# Shaping a minibinder against a Pedobacter lipocalin-like protein

The target was a lipocalin-like domain-containing protein from Pedobacter, possibly represented here by a single domain. Its binding site comprised a strand available for backbone pairing, an arginine-bearing loop and a neighbouring helix, with a lysine nearby.

Target sequence: MKNKFLAVLLVIAAAFTACKKDKVQEPEENVLPAGKYRLIEMQQTDAAGKDSVTVKYPVSSLSLTFDQEKQTANVTGKPELLQMTGSYNVKADGSLTDAKVSTSRSVPGENDMNVAGHLTAGEKFEVKGGTIIIHAKNKGYLVFSMQK

Starting binder, 83 residues: SKEVVERVRQAAIAEARRLGGKVLDVLIKETSRPGVFVAVVQVAENTFDVFLYEYKDGKILLNINGLKFELDPERDIFHVQPL

The two are predicted to dock like this:
Amino acid sequence: MKNKFLAVLLVIAAAFTACKKDKVQEPEENVLPAGKYRLIEMQQTDAAGKDSVTVKYPVSSLSLTFDQEKQTANVTGKPELLQMTGSYNVKADGSLTDAKVSTSRSVPGENDMNVAGHLTAGEKFEVKGGTIIIHAKNKGYLVFSMQK
Amino acid sequence: SKEVVERVRQAAIAEARRLGGKVLDVLIKETSRPGVFVAVVQVAENTFDVFLYEYKDGKILLNINGLKFELDPERDIFHVQPL
Repeated sequence: MKNKFLAVLLVIAAAFTACKKDKVQEPEENVLPAGKYRLIEMQQTDAAGKDSVTVKYPVSSLSLTFDQEKQTANVTGKPELLQMTGSYNVKADGSLTDAKVSTSRSVPGENDMNVAGHLTAGEKFEVKGGTIIIHAKNKGYLVFSMQK
Repeated sequence: SKEVVERVRQAAIAEARRLGGKVLDVLIKETSRPGVFVAVVQVAENTFDVFLYEYKDGKILLNINGLKFELDPERDIFHVQPL
């Protein structure tokens, strides 16, 4: 009888010791936005950094999606004429890192170069209701709206 | 204005050379924003430095975040990086 209690106590102690040593850093499970988001607006700062210009995209095929498994943000499509792709690694605090941007060889539309520039400078995102905002360091931001 | 376009052209050539490139060709295009220009400088067979200039108050101002476009001819795309 008493030996069974002693054996149980030893198993419990070993379990606590194993847990105490544990350091498998618990990866932060970051829940990323679901769905597909379409570019609806670009805000850009002028060259002097004082004024802003807003470009609206009532029709655009540039879309943003997140990959929950890979923890990436992915952009593909055309703001105006230029086919673009962009990707980022997403951090738990909403930071975007390791920007990779490419475009087709097409002649760009008036604002396509600025959109590509904003994508290369994307440094964080924020969720605001049914929109996603990508903040571009020293350039402004891109606003994406949920697409049904 | 032809004079402003030429001033932008010379500024873009100078900037591409300052960054260490040869200048093989230059294309200047005014955007729909008056006084705002895109300058594309071919600096190698498959490499283009792209700048944004603004003419304001008699001055030409360079946007500090120019872009390098590198053509990948096998995939027929440009890879885009900050300058």

All structures and binding outcomes here were computed, and none was measured in an experiment.

In the starting model, binder F78 and V80, on the sixth strand, formed backbone hydrogen bonds with target T103 and V101. Binder L71, D76 and F78 gathered around target R105, while binder V50, L67 and F69 lay against the helix. Each candidate carried one or more swaps made on the working design, meaning the best design so far.

## 1. N63D/L67Y

Versus the working design, N63D/L67Y was predicted to be the weaker binder. Binder N63 had no stable target contact, whereas L67 rested on target G117. The candidate could not be placed reliably. Glycine lets a partner approach a helix closely, so tyrosine may have been too bulky, but neither swap was isolated.

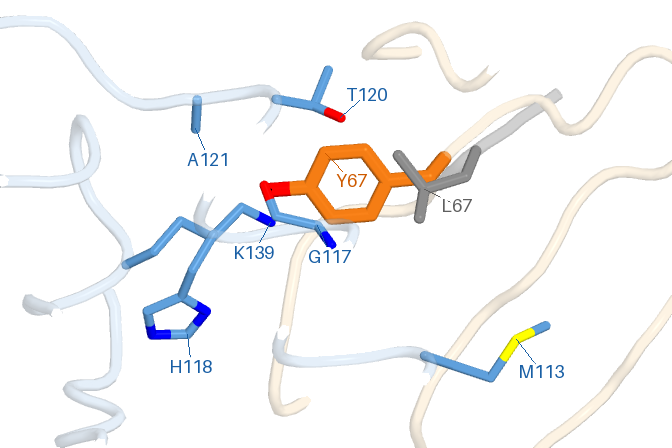
L67Y near target M113, G117 and H118, with the old side chain gray, the new one orange and target residues blue. Dashes in these pictures mark polar contacts in a single prediction; the text counts only contacts that most of the models share.

## 2. I77V

I77V was best thought of as a neutral swap for predicted binding. Binder I77 only grazed target S102, T103 and R105, and valine still grazed the last two, so the lost carbon probably mattered little. Binder H79 gained a hydrogen bond to target S102 without evident benefit, and the swap was not kept.

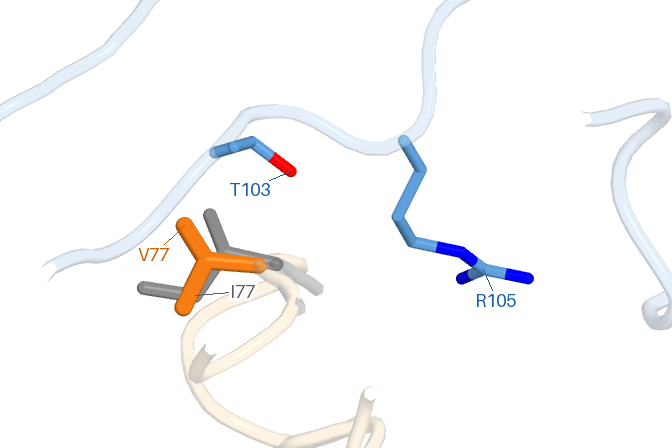
I77V beside target T103 and R105, with the old binder laid onto the new pose.

## 3. N65D/I77P

N65D/I77P gave what was expected to be a far poorer binder. The backbone of binder N65 had hydrogen-bonded to target K139, and I77 sat just before the paired stretch of strand. No dependable pose emerged. Proline lacks a backbone NH and may have distorted that strand, although the new aspartate could also have contributed.

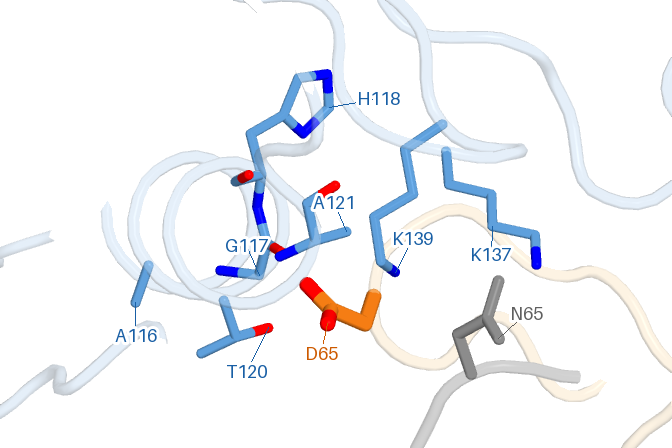
N65D near target H118, K137 and K139, with the candidate laid onto the earlier pose.

## 4. L71W

What L71W did to modelled binding was essentially nothing. Leucine and tryptophan, on the binder's fifth strand, both lay against target R105, so the larger ring apparently added nothing useful. The starting sequence remained the working design.

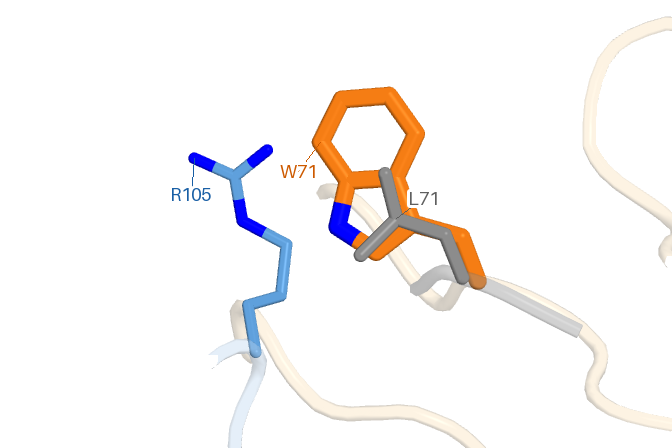
L71W beside target R105.

## 5. P82Q

P82Q was expected to show stronger binding and became the working design. Proline, near the binder's C-terminus, had made no lasting target contact. Glutamine settled against target T120 and A121, while binder V80 lost its contact with T120. The longer, flexible side chain plausibly extended the interface along the helix.

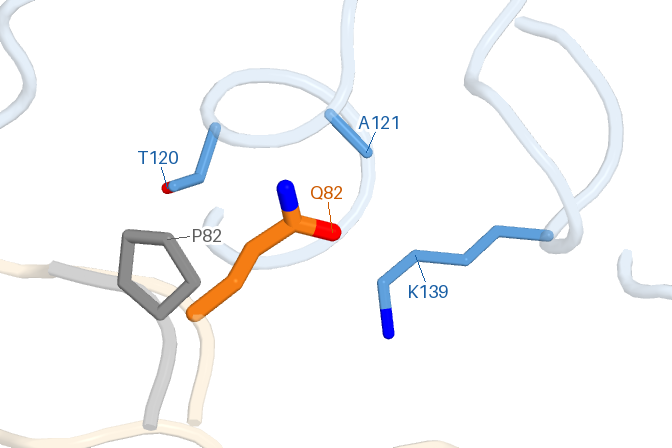
P82Q near target T120, A121 and K139.

## 6. N63V/V80T

Set against the new working design, N63V/V80T bound far more weakly in the prediction. Binder N63 had brushed target T45, D46 and A47, while V80 both paired with and leaned on target V101. No convincing complex formed. Threonine would bring a hydroxyl into a hydrophobic contact, but either swap could have been responsible.

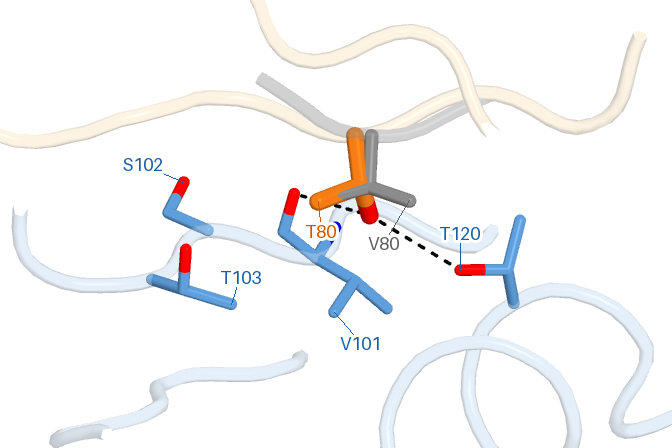
V80T near target V101, S102, T103 and T120.

## 7. L67Y/D76E

Versus the working design, L67Y/D76E was computed to be much the weaker binder. Binder L67 had covered target G117, and D76 had formed a salt bridge with target R105. The candidate's placement was uncertain. Glutamate kept the charge but may have carried it too far out. L67Y had now appeared in two losing pairs, which suggested, without proving, that tyrosine fitted poorly.

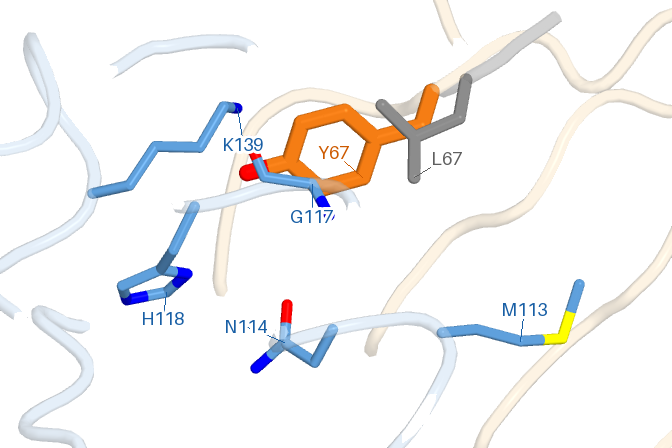
L67Y near target M113, N114 and G117.

## 8. R33F/H79S

R33F/H79S amounted to a large downgrade in predicted binding. Binder R33 had lightly touched target Q44, V53 and E110, and binder H79 had skimmed target V101 and S102. No trustworthy pose remained. Removing a positive charge near E110 may have hurt, but such faint contacts did not explain the size of the loss.

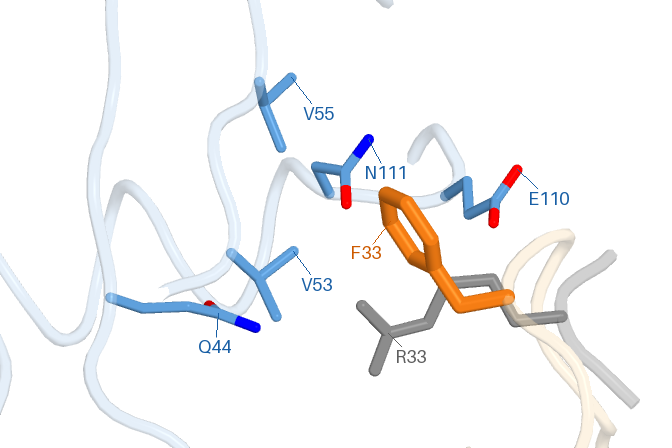
R33F near target Q44, V53 and E110.

## 9. N63V

N63V alone yielded a far poorer predicted binder, with no reliable pose. This swap was therefore enough to cause a loss like that of candidate 6, leaving the effect of V80T unknown. The asparagine's slight contacts with target T45, D46 and A47 offered little explanation. Perhaps the binder's loop needed backbone angles that asparagine adopts readily and β-branched valine resists.

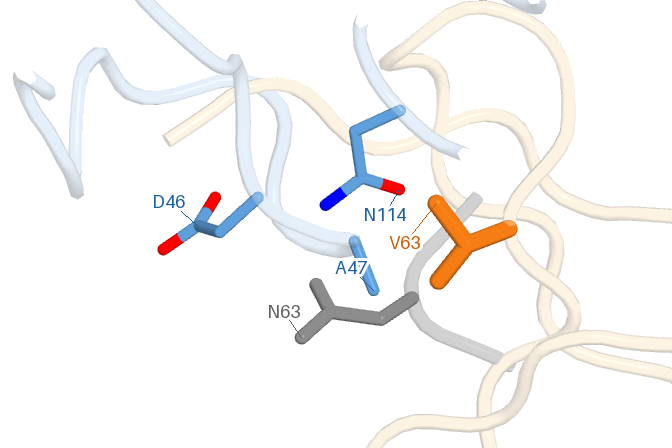
N63V near target D46, A47 and N114, with the candidate laid onto the earlier pose.

## 10. F78V

What F78V did to computed binding was reduce it sharply. Binder F78 had paired its backbone with target T103 and laid its side chain against R105; with valine, the binder found no clear position. Valine suits strands, so the likelier problem was the missing ring, which offers arginine a broad surface and possible cation–π attraction.

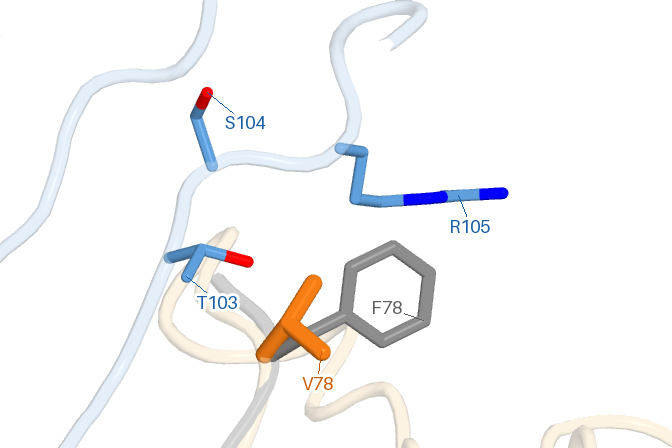
F78V beside target T103, S104 and R105.

## 11. S32H

S32H was expected to show weaker binding than the working design. Serine in this binder loop had hydrogen-bonded to target E110, whereas histidine merely pressed against it. In this pose, a small hydroxyl apparently served the carboxylate better than a larger ring.

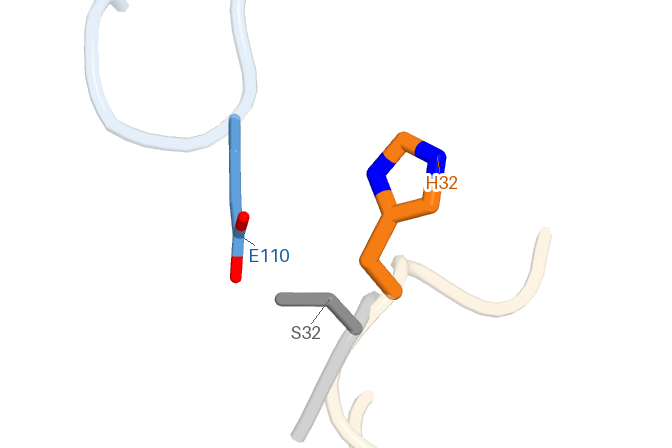
S32H beside target E110.

## 12. L62I/F78A

Compared with the working design, L62I/F78A bound far more weakly in the model. Binder L62 had only just reached target A47, while F78 engaged target T103 and R105. The candidate had no well-defined pose. Losing the ring again was the likeliest cause, given F78V, though L62I was not tested separately.

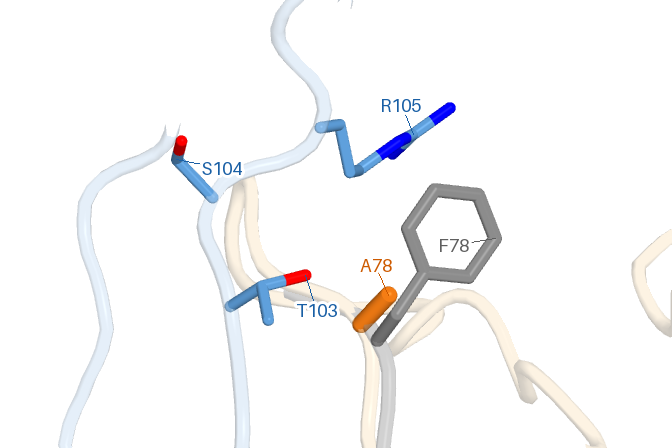
F78A beside target T103, S104 and R105.

## 13. R33K/Q82A

Versus the working design, R33K/Q82A was predicted to be the weaker binder. Binder K33 kept the positive charge and faint contacts with target V53 and E110. Binder A82 lost glutamine's contact with target A121 and scarcely reached T120, a plausible source of the decline. New contacts from binder S32 to target E110 and binder N63 to target A47 did not compensate.

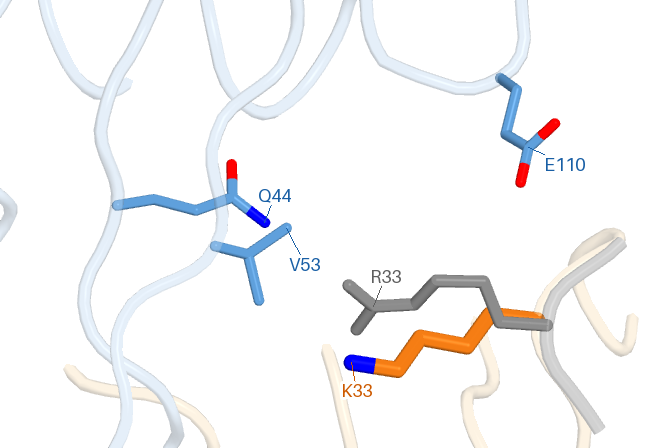
R33K near target Q44, V53 and E110.

## 14. L71A/Q81K

L71A/Q81K counted as neutral for predicted binding and was not carried forward. Alanine largely gave up leucine's contact with target R105, while binder position 81 stayed on the fringe of target T120. Unless the swaps offset each other, a large side chain at binder position 71 was dispensable.

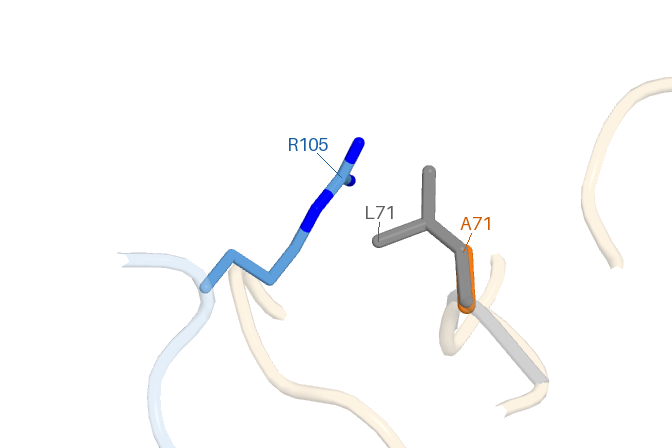
L71A beside target R105.

## 15. S32M/V80A

S32M/V80A produced a far poorer binder in the prediction, with no credible docked arrangement. Methionine could not replace the hydrogen bond from binder S32 to target E110, and alanine offered less hydrophobic surface to target V101. Either loss, or both, might have mattered.

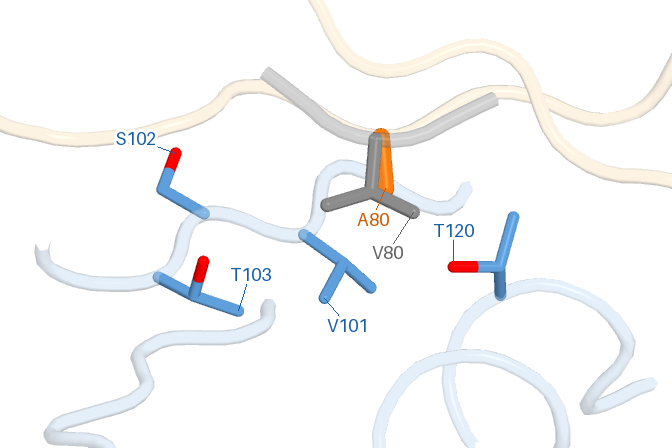
V80A near target V101, T103 and T120.

## 16. L61W/L71W

What L61W/L71W did to modelled binding was reduce it greatly. Binder L61, on the fourth strand, had no persistent target contact, while L71 lay against target R105. The complex could not be modelled with confidence. Since L71W alone had been neutral earlier, suspicion fell on L61W, whose bulk may have disturbed the binder's own fold.

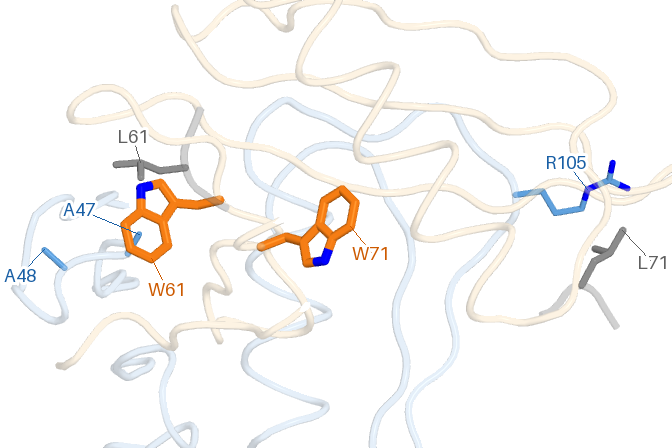
L61W/L71W with target A47, A48 and R105, the candidate laid onto the earlier pose.

## 17. D76W

D76W was expected to show much weaker binding. Binder D76 had nestled against target R105 and formed a salt bridge with it, and the tryptophan version had no settled pose. The swap removed a complementary charge and added considerable bulk, either of which could have disrupted the grip on that arginine.

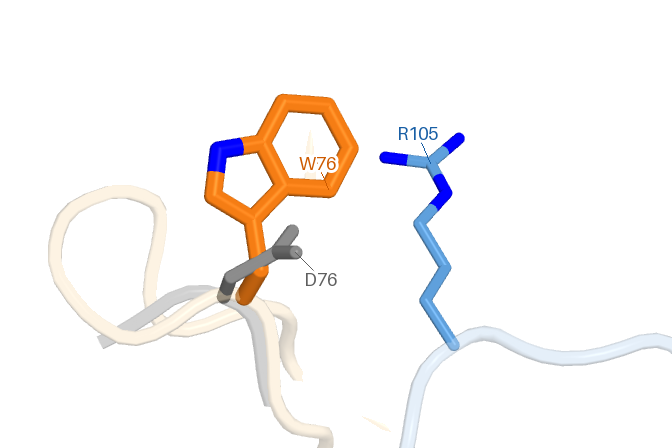
D76W beside target R105.

## 18. L71Y/Q82A

Next to the working design, L71Y/Q82A was computed to bind more weakly. Binder Y71 maintained contact with target R105, but A82 again lost target A121 and hardly met T120. The pose shifted, and binder N63 came against target A47. Two losses sharing Q82A, together with the gain from P82Q, pointed to the value of glutamine.

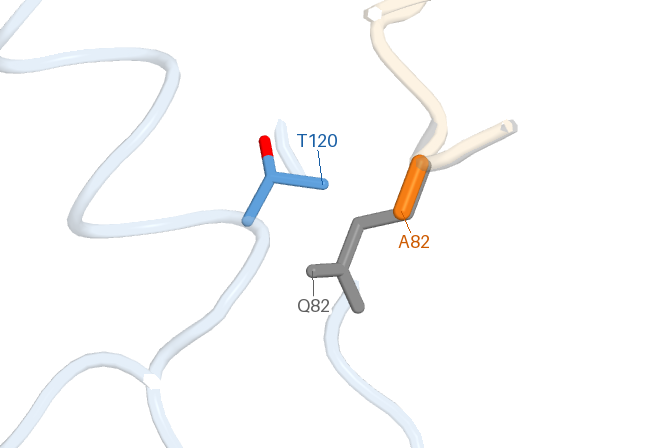
Q82A beside target T120, with the old binder laid onto the new pose.

## 19. I64P/L71A

Versus the working design, I64P/L71A was predicted to be by far the stronger binder, and both swaps were kept. Binder I64 had brushed target N114 and K139; proline brushed A47 and K139. Binder A71 retained little contact with target R105.

The larger changes lay elsewhere. The pose shifted, bringing binder K29, V36 and V38 against target V107, E110 and P108, respectively, while binder S32 lost its hydrogen bond to E110. Proline may have stiffened its loop in a shape that favored this seating. L71A had belonged to a neutral pair, which hinted at a leading role for I64P, but no candidate isolated it.

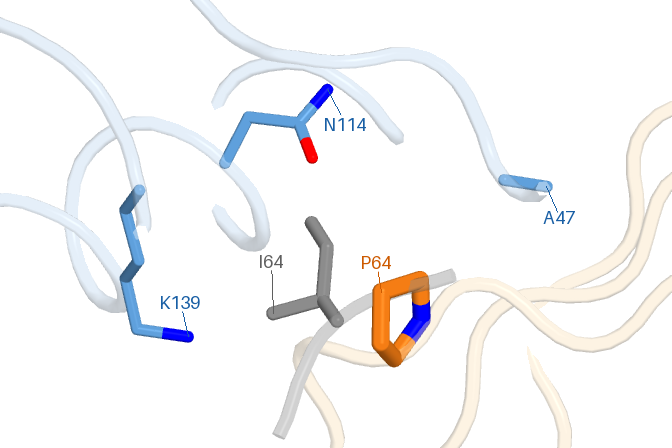
I64P near target A47, N114 and K139.

## What this target wanted from a binder

The best design overall carried I64P/L71A/P82Q. It was predicted to bind far better than the start, with a confidently modelled interface.

Final sequence: SKEVVERVRQAAIAEARRLGGKVLDVLIKETSRPGVFVAVVQVAENTFDVFLYEYKDGKILLNPNGLKFEADPERDIFHVQQL

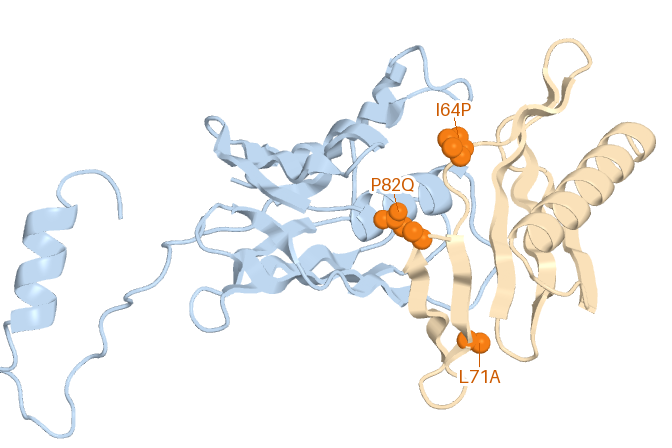
The final complex, with the target pale blue, the binder pale orange and side chains that differ from the start as orange spheres.

The predictions favored a binder strand paired with target V101 and T103, carrying an aromatic F78 and a short, acidic D76 to meet target R105. Further along, binder V80 supplied hydrophobic contact with V101, and the long, polar Q82 lay against target T120 and A121, hydrogen-bonding to the T120 backbone.

In the final model, hydrophobic binder residues V50, L67 and F69 covered target M113, with L67 also reaching A116 and G117. Target E110 was surrounded by binder T31, V36 and L52 and formed a salt bridge with binder R33. The favored binder loop combined N63, P64 and N65, the last hydrogen-bonding to target K139. Binder position 71 accepted both small and large side chains.

The predictions argued against losing the ring at binder position 78, or placing tryptophan at 76, valine at 63 or, in the earlier pose, histidine at 32. Evidence against tyrosine at 67, proline at 77, tryptophan at 61 and alanine at 82 came only from paired swaps and was less certain. Even lightly contacting loop positions called for care, probably because their shape helped seat the rest of the binder.